The target is the bacterial co-chaperonin GroES: MSYDTNNMKLKPLGDHVIVKPITEDEITKSGIVLPDTIDKEKPEKGEVVAVGTGKLLDNGQSSKMSVKVGDKVMFKKYSPDEIKVDGVEYLIISESDILGILE

The starting antibody Fv, numbered sequentially along each chain (H: heavy, L: light; target residues take no prefix), is: VH: QVQLQQSGAELMKPGASVKISCKATGYTFTDFNMAWVKQRPGHGLEWIGEIIPKNGKTNYNEKFKGKATFTADTSSNTAYMQLSSLTSEDSAVYYCAREIIVGALMDYWGQGTTLTVSS VL: DIQMTQTTSSLSASLGDRVTISCRASQDIDDDLNWYQQKPDGTVKLLIYYADELLSGVPSRFSGSGSGTDYSLTISNLEQEDIATYFCQQLYSLPLTFGGGTKLEIK

A model of the two together, with the target as the first chain:
Amino acid sequence: MSYDTNNMKLKPLGDHVIVKPITEDEITKSGIVLPDTIDKEKPEKGEVVAVGTGKLLDNGQSSKMSVKVGDKVMFKKYSPDEIKVDGVEYLIISESDILGILE
Amino acid sequence: QVQLQQSGAELMKPGASVKISCKATGYTFTDFNMAWVKQRPGHGLEWIGEIIPKNGKTNYNEKFKGKATFTADTSSNTAYMQLSSLTSEDSAVYYCAREIIVGALMDYWGQGTTLTVSS
Amino acid sequence: DIQMTQTTSSLSASLGDRVTISCRASQDIDDDLNWYQQKPDGTVKLLIYYADELLSGVPSRFSGSGSGTDYSLTISNLEQEDIATYFCQQLYSLPLTFGGGTKLEIK
């Protein structure tokens, strides 16, 4: 999914989180991308850039999300949804895909 | 660490132009927008607009169209704001701020650049 | 343009106090409100986004509340480092606009 925001915001719904993947590839000074060894089971890393409102609870309130914008997180590789906003790629993942917060 | 380093203070005469730089380190420059904000005593903070370094697109507050021009150099990870036809009303501190594209949140700010326009 | 009003321009409080800073929008902004801290040296930091969400790394003594047109920033257990000017900012529509600021001083 690709999107020109023109200053519009994208807010995830429910327990969804938008992350900016942190690439492990080393980009050289000339911009050449070095080959990387693909490990399908290695967790991916990313920075949280948007957090959903939480799941609606039986008491009418939304559940509290366990991550915040600015958190660096680990999550399962090949999360299902990629989006592109103004030429930048993001992942939309559920909170349950997040394995931990890096600190 | 995310850091935005702005160019130093400027003393300018009316009618001149000035270019303020904002060098980004500690993150992928093209993955975030860059916003510019003006602060004058007694006038608070004013959003001037933003640039999208990935594609060069700009959005200006209508109040600053014709006054401010944004550019970005992705080879040096530096955003620029040019202010033209300077008047005393342009005397202010100017900030650049990194903006998270999907949330429009200005999460890291430069140290500010003081511009003084006097005759 | 949406006008953001912080009617209190300055506020004095003692260390350890709980202080509340108010912000009012000229229309409903659907919780699209941020709070920023500007230290006396000019350093600006985002504290709270979407009215009540803390940015990662911000101390939990800061909290945000409100809805519609009326919003508040609360600082509990005031510390010396909290001396700053606090600005609200709407992100509901362009142009983005800020409140006039509330300067917090320790008496």

All structures and changes in binding described here are computed predictions, not measurements.

In CDR-H3, H:V102 pairs backbones with L10 and rests against V49, V85 and Y90. L:D32 forms salt bridges with K9 and K11, and L:Y50 leans on K11. In which direction does H:V102T/L:D32E/L:Y50R shift predicted affinity?

Result: Neither; affinity is likely unchanged, and the starting design remains the current lead. The pose shifts: H:T102 makes a backbone hydrogen bond to Y3, L:E32 bridges only to K11, and L:R50 bonds to the V51 backbone. New contacts may offset the lost ones.

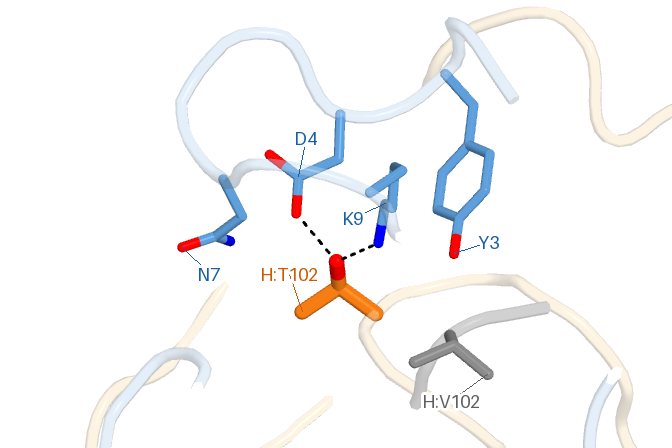
H:V102T near Y3, N7 and K9, with the old binder overlaid on the new pose (old side chain gray, new orange, target blue). Dashes in these pictures mark polar contacts in a single prediction; only those that persist from model to model count as bonds in the text.

L:L55 in CDR-L2 sits against V69. Identify the impact of L:L55I on predicted binding strength.

Result: Modelled strength is about the same, so the lead stands. Isoleucine still meets V69, as expected of a similarly sized hydrophobe, though H:N59 and L:L94 lose hold of N7.

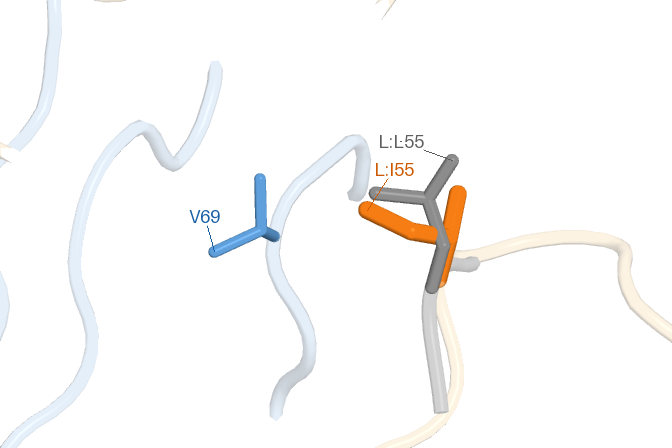
L:L55I beside V69.

H:E50 grazes N7, L:Y92 grazes K9, and H:V102 lies against V49, V85 and Y90. Does H:E50Y/H:V102E/L:Y92W leave predicted binding intact?

Result: No, it is predicted to impair binding and is dropped. No reliable pose emerges. Placing a charge on a hydrophobic patch is a plausible cause, but either new aromatic could also contribute.

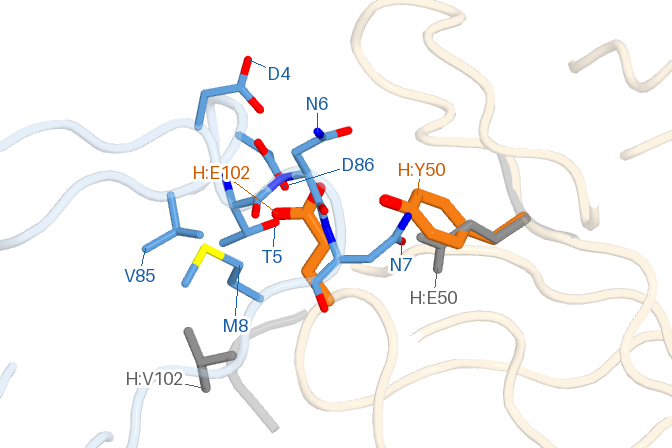
H:V102E and H:E50Y overlaid on the lead's pose, with target residues D4 to M8, V85 and D86.

The framework residue L:Y49 rests on V69 and hydrogen-bonds to its backbone. Does L:Y49F leave modelled affinity intact?

Result: No, predicted affinity drops, and tyrosine stays. The variant's pose is uncertain, but since phenylalanine lacks only the hydroxyl, the bond to V69 probably matters.

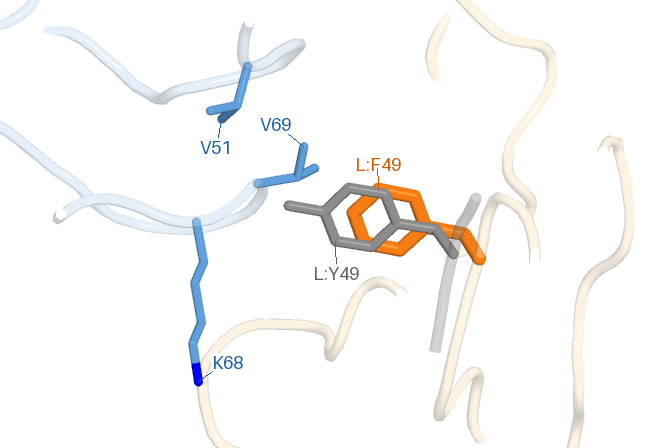
L:Y49F with V51, K68 and V69.

L:L55 makes its contact with V69. Predict the direction in which L:L55Y shifts affinity.

Result: Upward; affinity likely rises, and this variant becomes the current lead. Tyrosine covers G70 as well as V69, while L:L54 reaches K68 and H:K54 reaches V88. A flat ring probably suits the exposed backbone at glycine, which leucine and isoleucine do not cover.

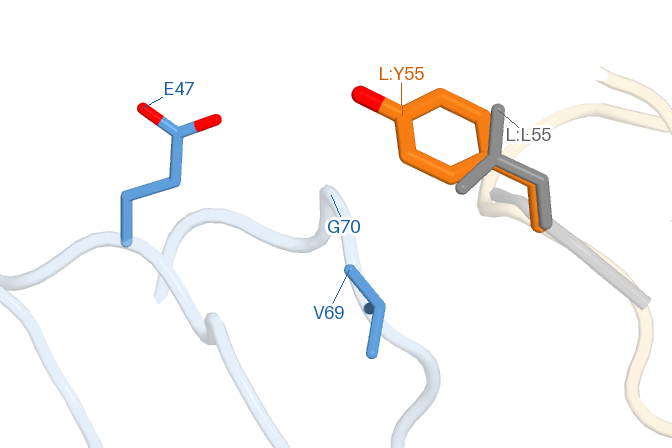
L:L55Y with E47, V69 and G70.

H:D107 lies near the like-charged E47, L:D32 pairs with K9 and K11, and L:S93 brushes S2. What is the impact of H:D107N/L:D32G/L:S93A on computed binding strength?

Result: Predicted strength decreases, and the lead is kept. H:N107 hydrogen-bonds to E47, but L:G32 only skims K9, and L:A93 only skims N7. Losing the lysine salt bridges may outweigh any relief from repulsion.

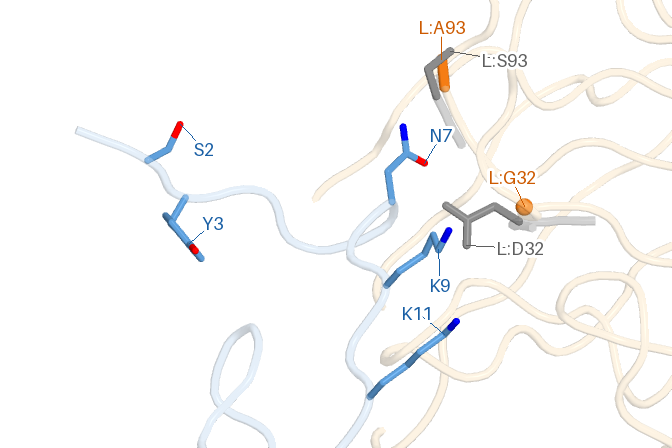
L:D32G and L:S93A with S2, Y3, N7, K9 and K11.

H:D31 in CDR-H1 forms a salt bridge with K20 and also contacts V88. Is predicted binding preserved with H:D31S?

Result: No, modelled binding weakens, so aspartate stays. Serine touches K20 without pairing with its charge and misses V88, while heavy-chain contacts with V85 and D86 also lapse. The salt bridge probably helps seat this side of the antibody.

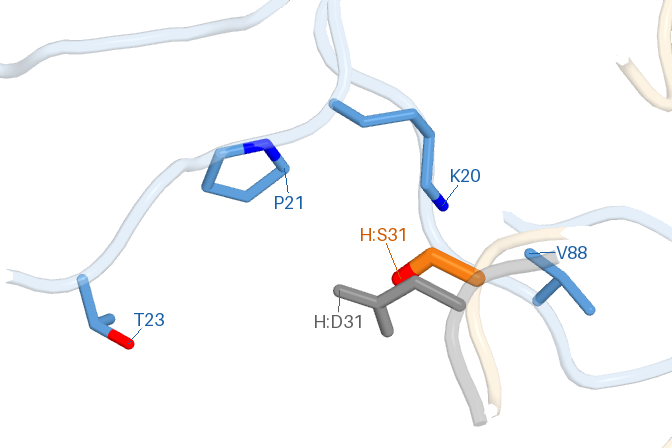
H:D31S with K20, P21, T23 and V88.

L:S93 in CDR-L3 has only a glancing contact with S2. Does predicted affinity hold with L:S93D?

Result: Yes, computed affinity is about the same, and the lead is unchanged. Aspartate merely brushes Y3, so its charge apparently finds no partner.

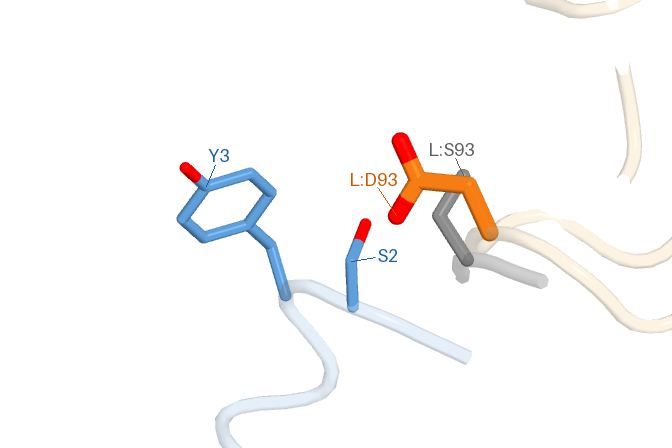
L:S93D near S2 and Y3.

L:D32 in CDR-L1 lies against K9 and pairs with the charges of K9 and K11. Which way does L:D32S move predicted affinity?

Result: Downward; affinity likely falls, and the mutation is discarded. Serine keeps no consistent contact with the target. This single change supports the inference from the glycine variant that the lysines favor an acid here.

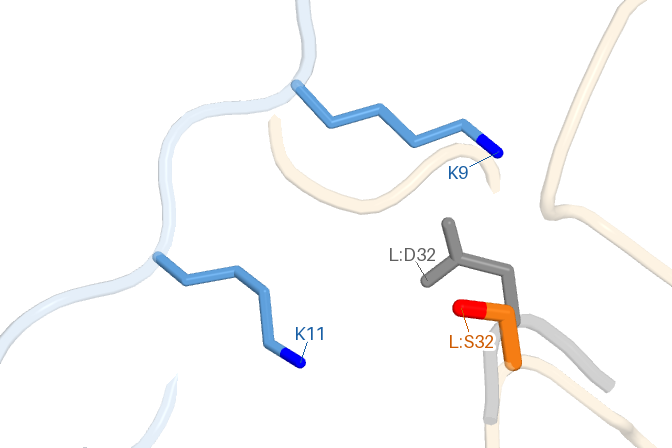
L:D32S with K9 and K11.

In the current lead, H:V102 pairs backbones with L10 and nestles among L10, V49 and Y90. Identify the impact of H:V102A on modelled binding strength.

Result: Strength is predicted to decrease, so valine stays. Alanine keeps the backbone bond and touches L10, but no longer reaches V49 or Y90. The patch seems to need more bulk, which the valine-shaped threonine retained.

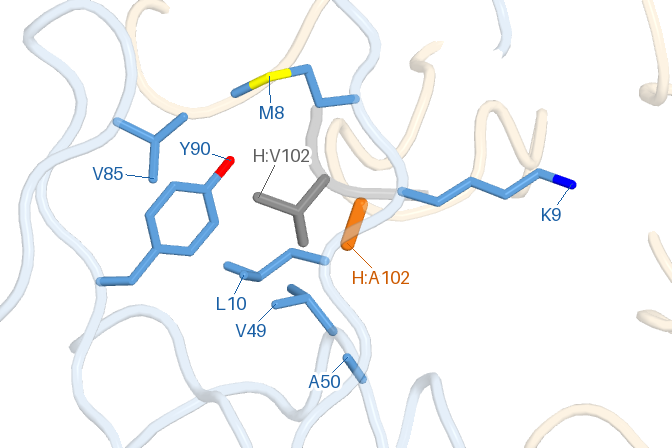
H:V102A with L10, V49, V85, Y90 and nearby target residues.

H:F32 skims E47 and V49, H:V102 occupies the patch beside L10, and L:D30 skims K11. Does H:F32L/H:V102I/L:D30N leave computed binding intact?

Result: No, predicted binding is far weaker, and the variant is set aside. With no dependable pose, contacts cannot explain the loss. Isoleucine might crowd the patch, but its effect is not separable from the other mutations.

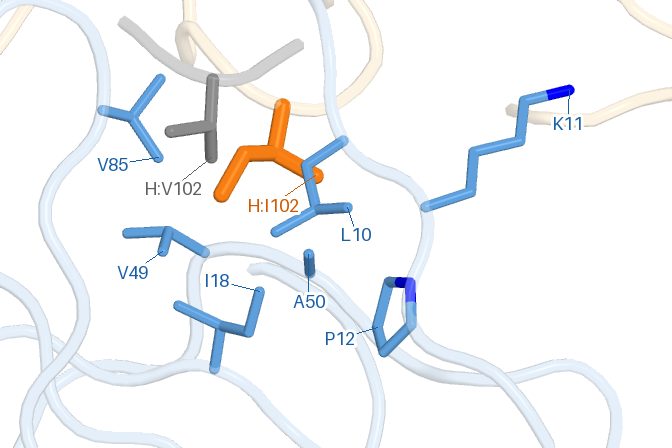
H:V102I with L10, P12, I18, V49, V85 and nearby target residues.

H:I52 in CDR-H2 presses against D86. Does H:I52N leave predicted affinity intact?

Result: Predicted affinity actually increases, making this the current lead. Asparagine hydrogen-bonds to the D86 backbone, and H:K54 gains a bond to the G87 backbone while leaving V88. A small amide probably suits this polar loop better than a hydrocarbon that cannot bond to it.

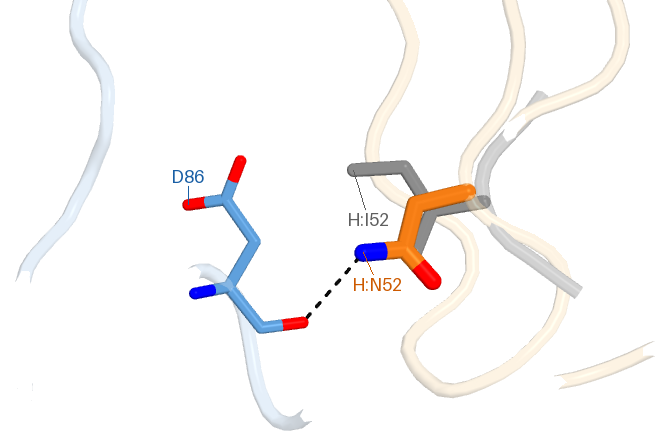
H:I52N beside D86.

H:I101 rests on D86 and V88, H:G103 grazes K9, and L:Y55 covers V69 and G70. Predict how H:I101R/H:G103R/L:Y55W shifts affinity.

Result: Sharply downward; affinity likely drops a long way, and the lead holds. No trustworthy pose is found. Long, positive side chains may fit poorly near a hydrophobic patch flanked by lysines, though the bulkier tryptophan could also be responsible.

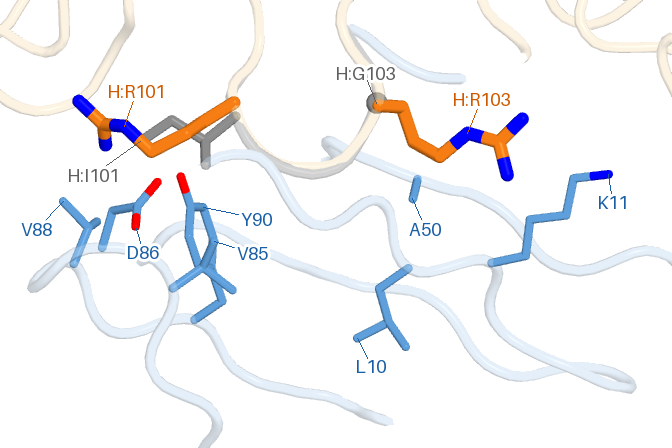
H:I101R and H:G103R with L10, K11, V85, D86, V88 and nearby target residues.

H:F32 lightly touches E47 and V49, H:G103 lightly touches K9, and L:D32 bridges to K9 and K11. What does H:F32W/H:G103N/L:D32E do to modelled binding strength?

Result: Predicted strength increases, and all three mutations enter the current lead. H:W32 settles onto E47 and V49, H:N103 hydrogen-bonds to the V49 backbone, and L:E32 keeps the K9 salt bridge, although H:V102 leaves V49. The larger ring and the new bond plausibly improve the fit around V49, but no mutation can be credited alone.

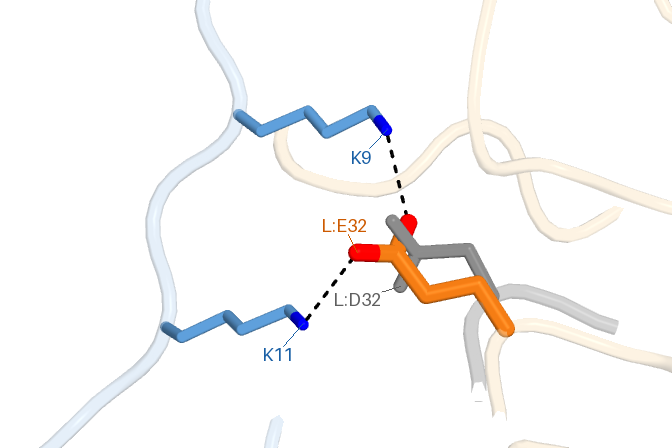
L:D32E with K9 and K11.

L:S93 now has no lasting contact with the target. Does L:S93D leave predicted binding intact in this setting?

Result: Yes, modelled binding is essentially untouched, and serine is retained. Aspartate makes no lasting contact either, again suggesting a peripheral position.

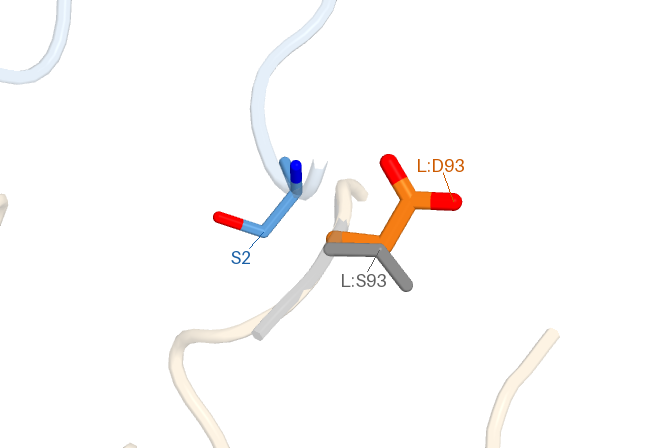
L:S93D near S2.

H:W32 lies on E47 and V49, H:E50 brushes N7, and H:K57 brushes T5 and D86. Is computed affinity maintained with H:W32N/H:E50H/H:K57Y?

Result: No, predicted affinity drops, and the lead stays. H:Y57 rests on T5, but neither H:N32 nor H:H50 engages the target consistently. Removing the ring from E47 and V49 is the likeliest cost, though it is not tested alone.

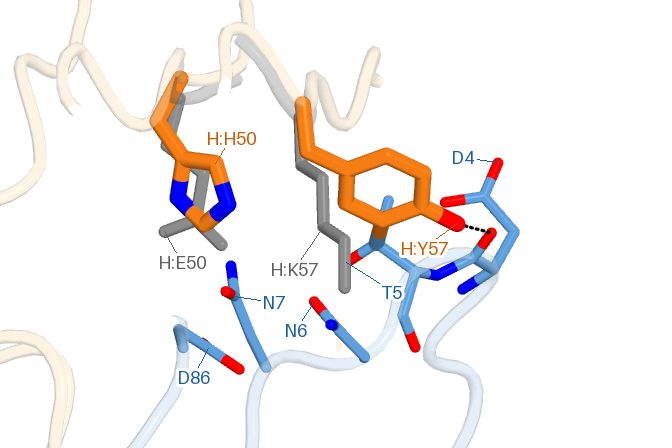
H:K57Y and H:E50H with target residues D4 to N7 and D86.

H:K54 hydrogen-bonds to the G87 backbone and contacts G87 and V88. In which direction does H:K54L shift predicted affinity?

Result: Neither; affinity is likely about the same, and lysine is kept. Leucine stays against G87 but gives up the hydrogen bond and V88. The contacts do not explain why this costs so little.

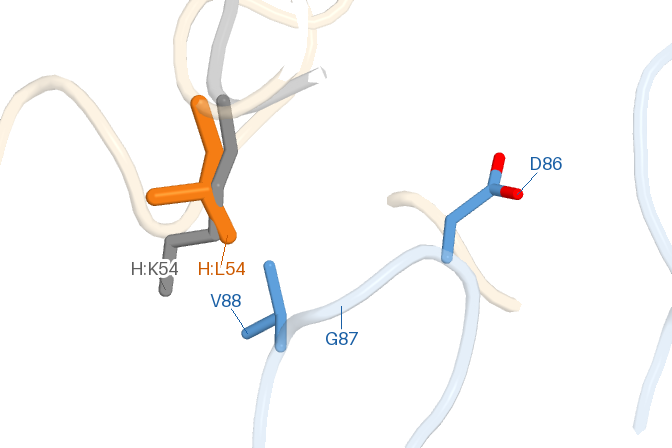
H:K54L with D86, G87 and V88.

The best design overall carries H:F32W/H:I52N/H:G103N/L:D32E/L:L55Y. It is predicted to bind far better than the starting antibody, with a confidently modelled interface.

Its sequence is: VH: QVQLQQSGAELMKPGASVKISCKATGYTFTDWNMAWVKQRPGHGLEWIGEINPKNGKTNYNEKFKGKATFTADTSSNTAYMQLSSLTSEDSAVYYCAREIIVNALMDYWGQGTTLTVSS VL: DIQMTQTTSSLSASLGDRVTISCRASQDIDDELNWYQQKPDGTVKLLIYYADELYSGVPSRFSGSGSGTDYSLTISNLEQEDIATYFCQQLYSLPLTFGGGTKLEIK

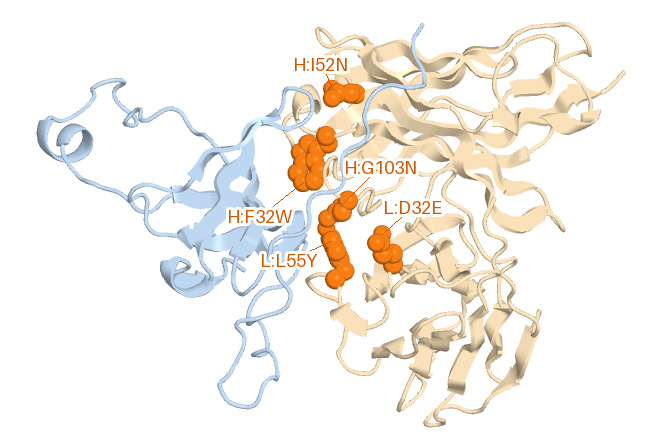
The whole final complex, with GroES pale blue, the antibody pale orange and side chains that differ from the start as orange spheres.

Against GroES, the predictions favor a hydrophobic CDR-H3 core: H:I100 on V49, H:I101 on V88, and a valine-sized H:102 that pairs backbones with L10 and meets V85 and Y90. Around it they favor acids facing the target's lysines, with aspartate at H:31 for K20 and aspartate or glutamate at L:32 for K9.

Exposed target backbone is best met by hydrogen-bonding or flat side chains: asparagine at H:52 for D86, tyrosine at L:49 for V69, and tyrosine at L:55 across V69 and G70. Tryptophan at H:32 and asparagine at H:103 appear to suit the surface around V49, though their support comes from combined mutations. L:93 and H:54 tolerate the substitutions tried.

The predictions argue against neutralizing H:31 or L:32, removing the L:Y49 hydroxyl, or shrinking H:102 to alanine. Less certainly, since other mutations accompanied them, they also disfavor charged or bulkier residues at H:101 and H:102, arginine at H:103, and loss of the aromatic ring at H:32.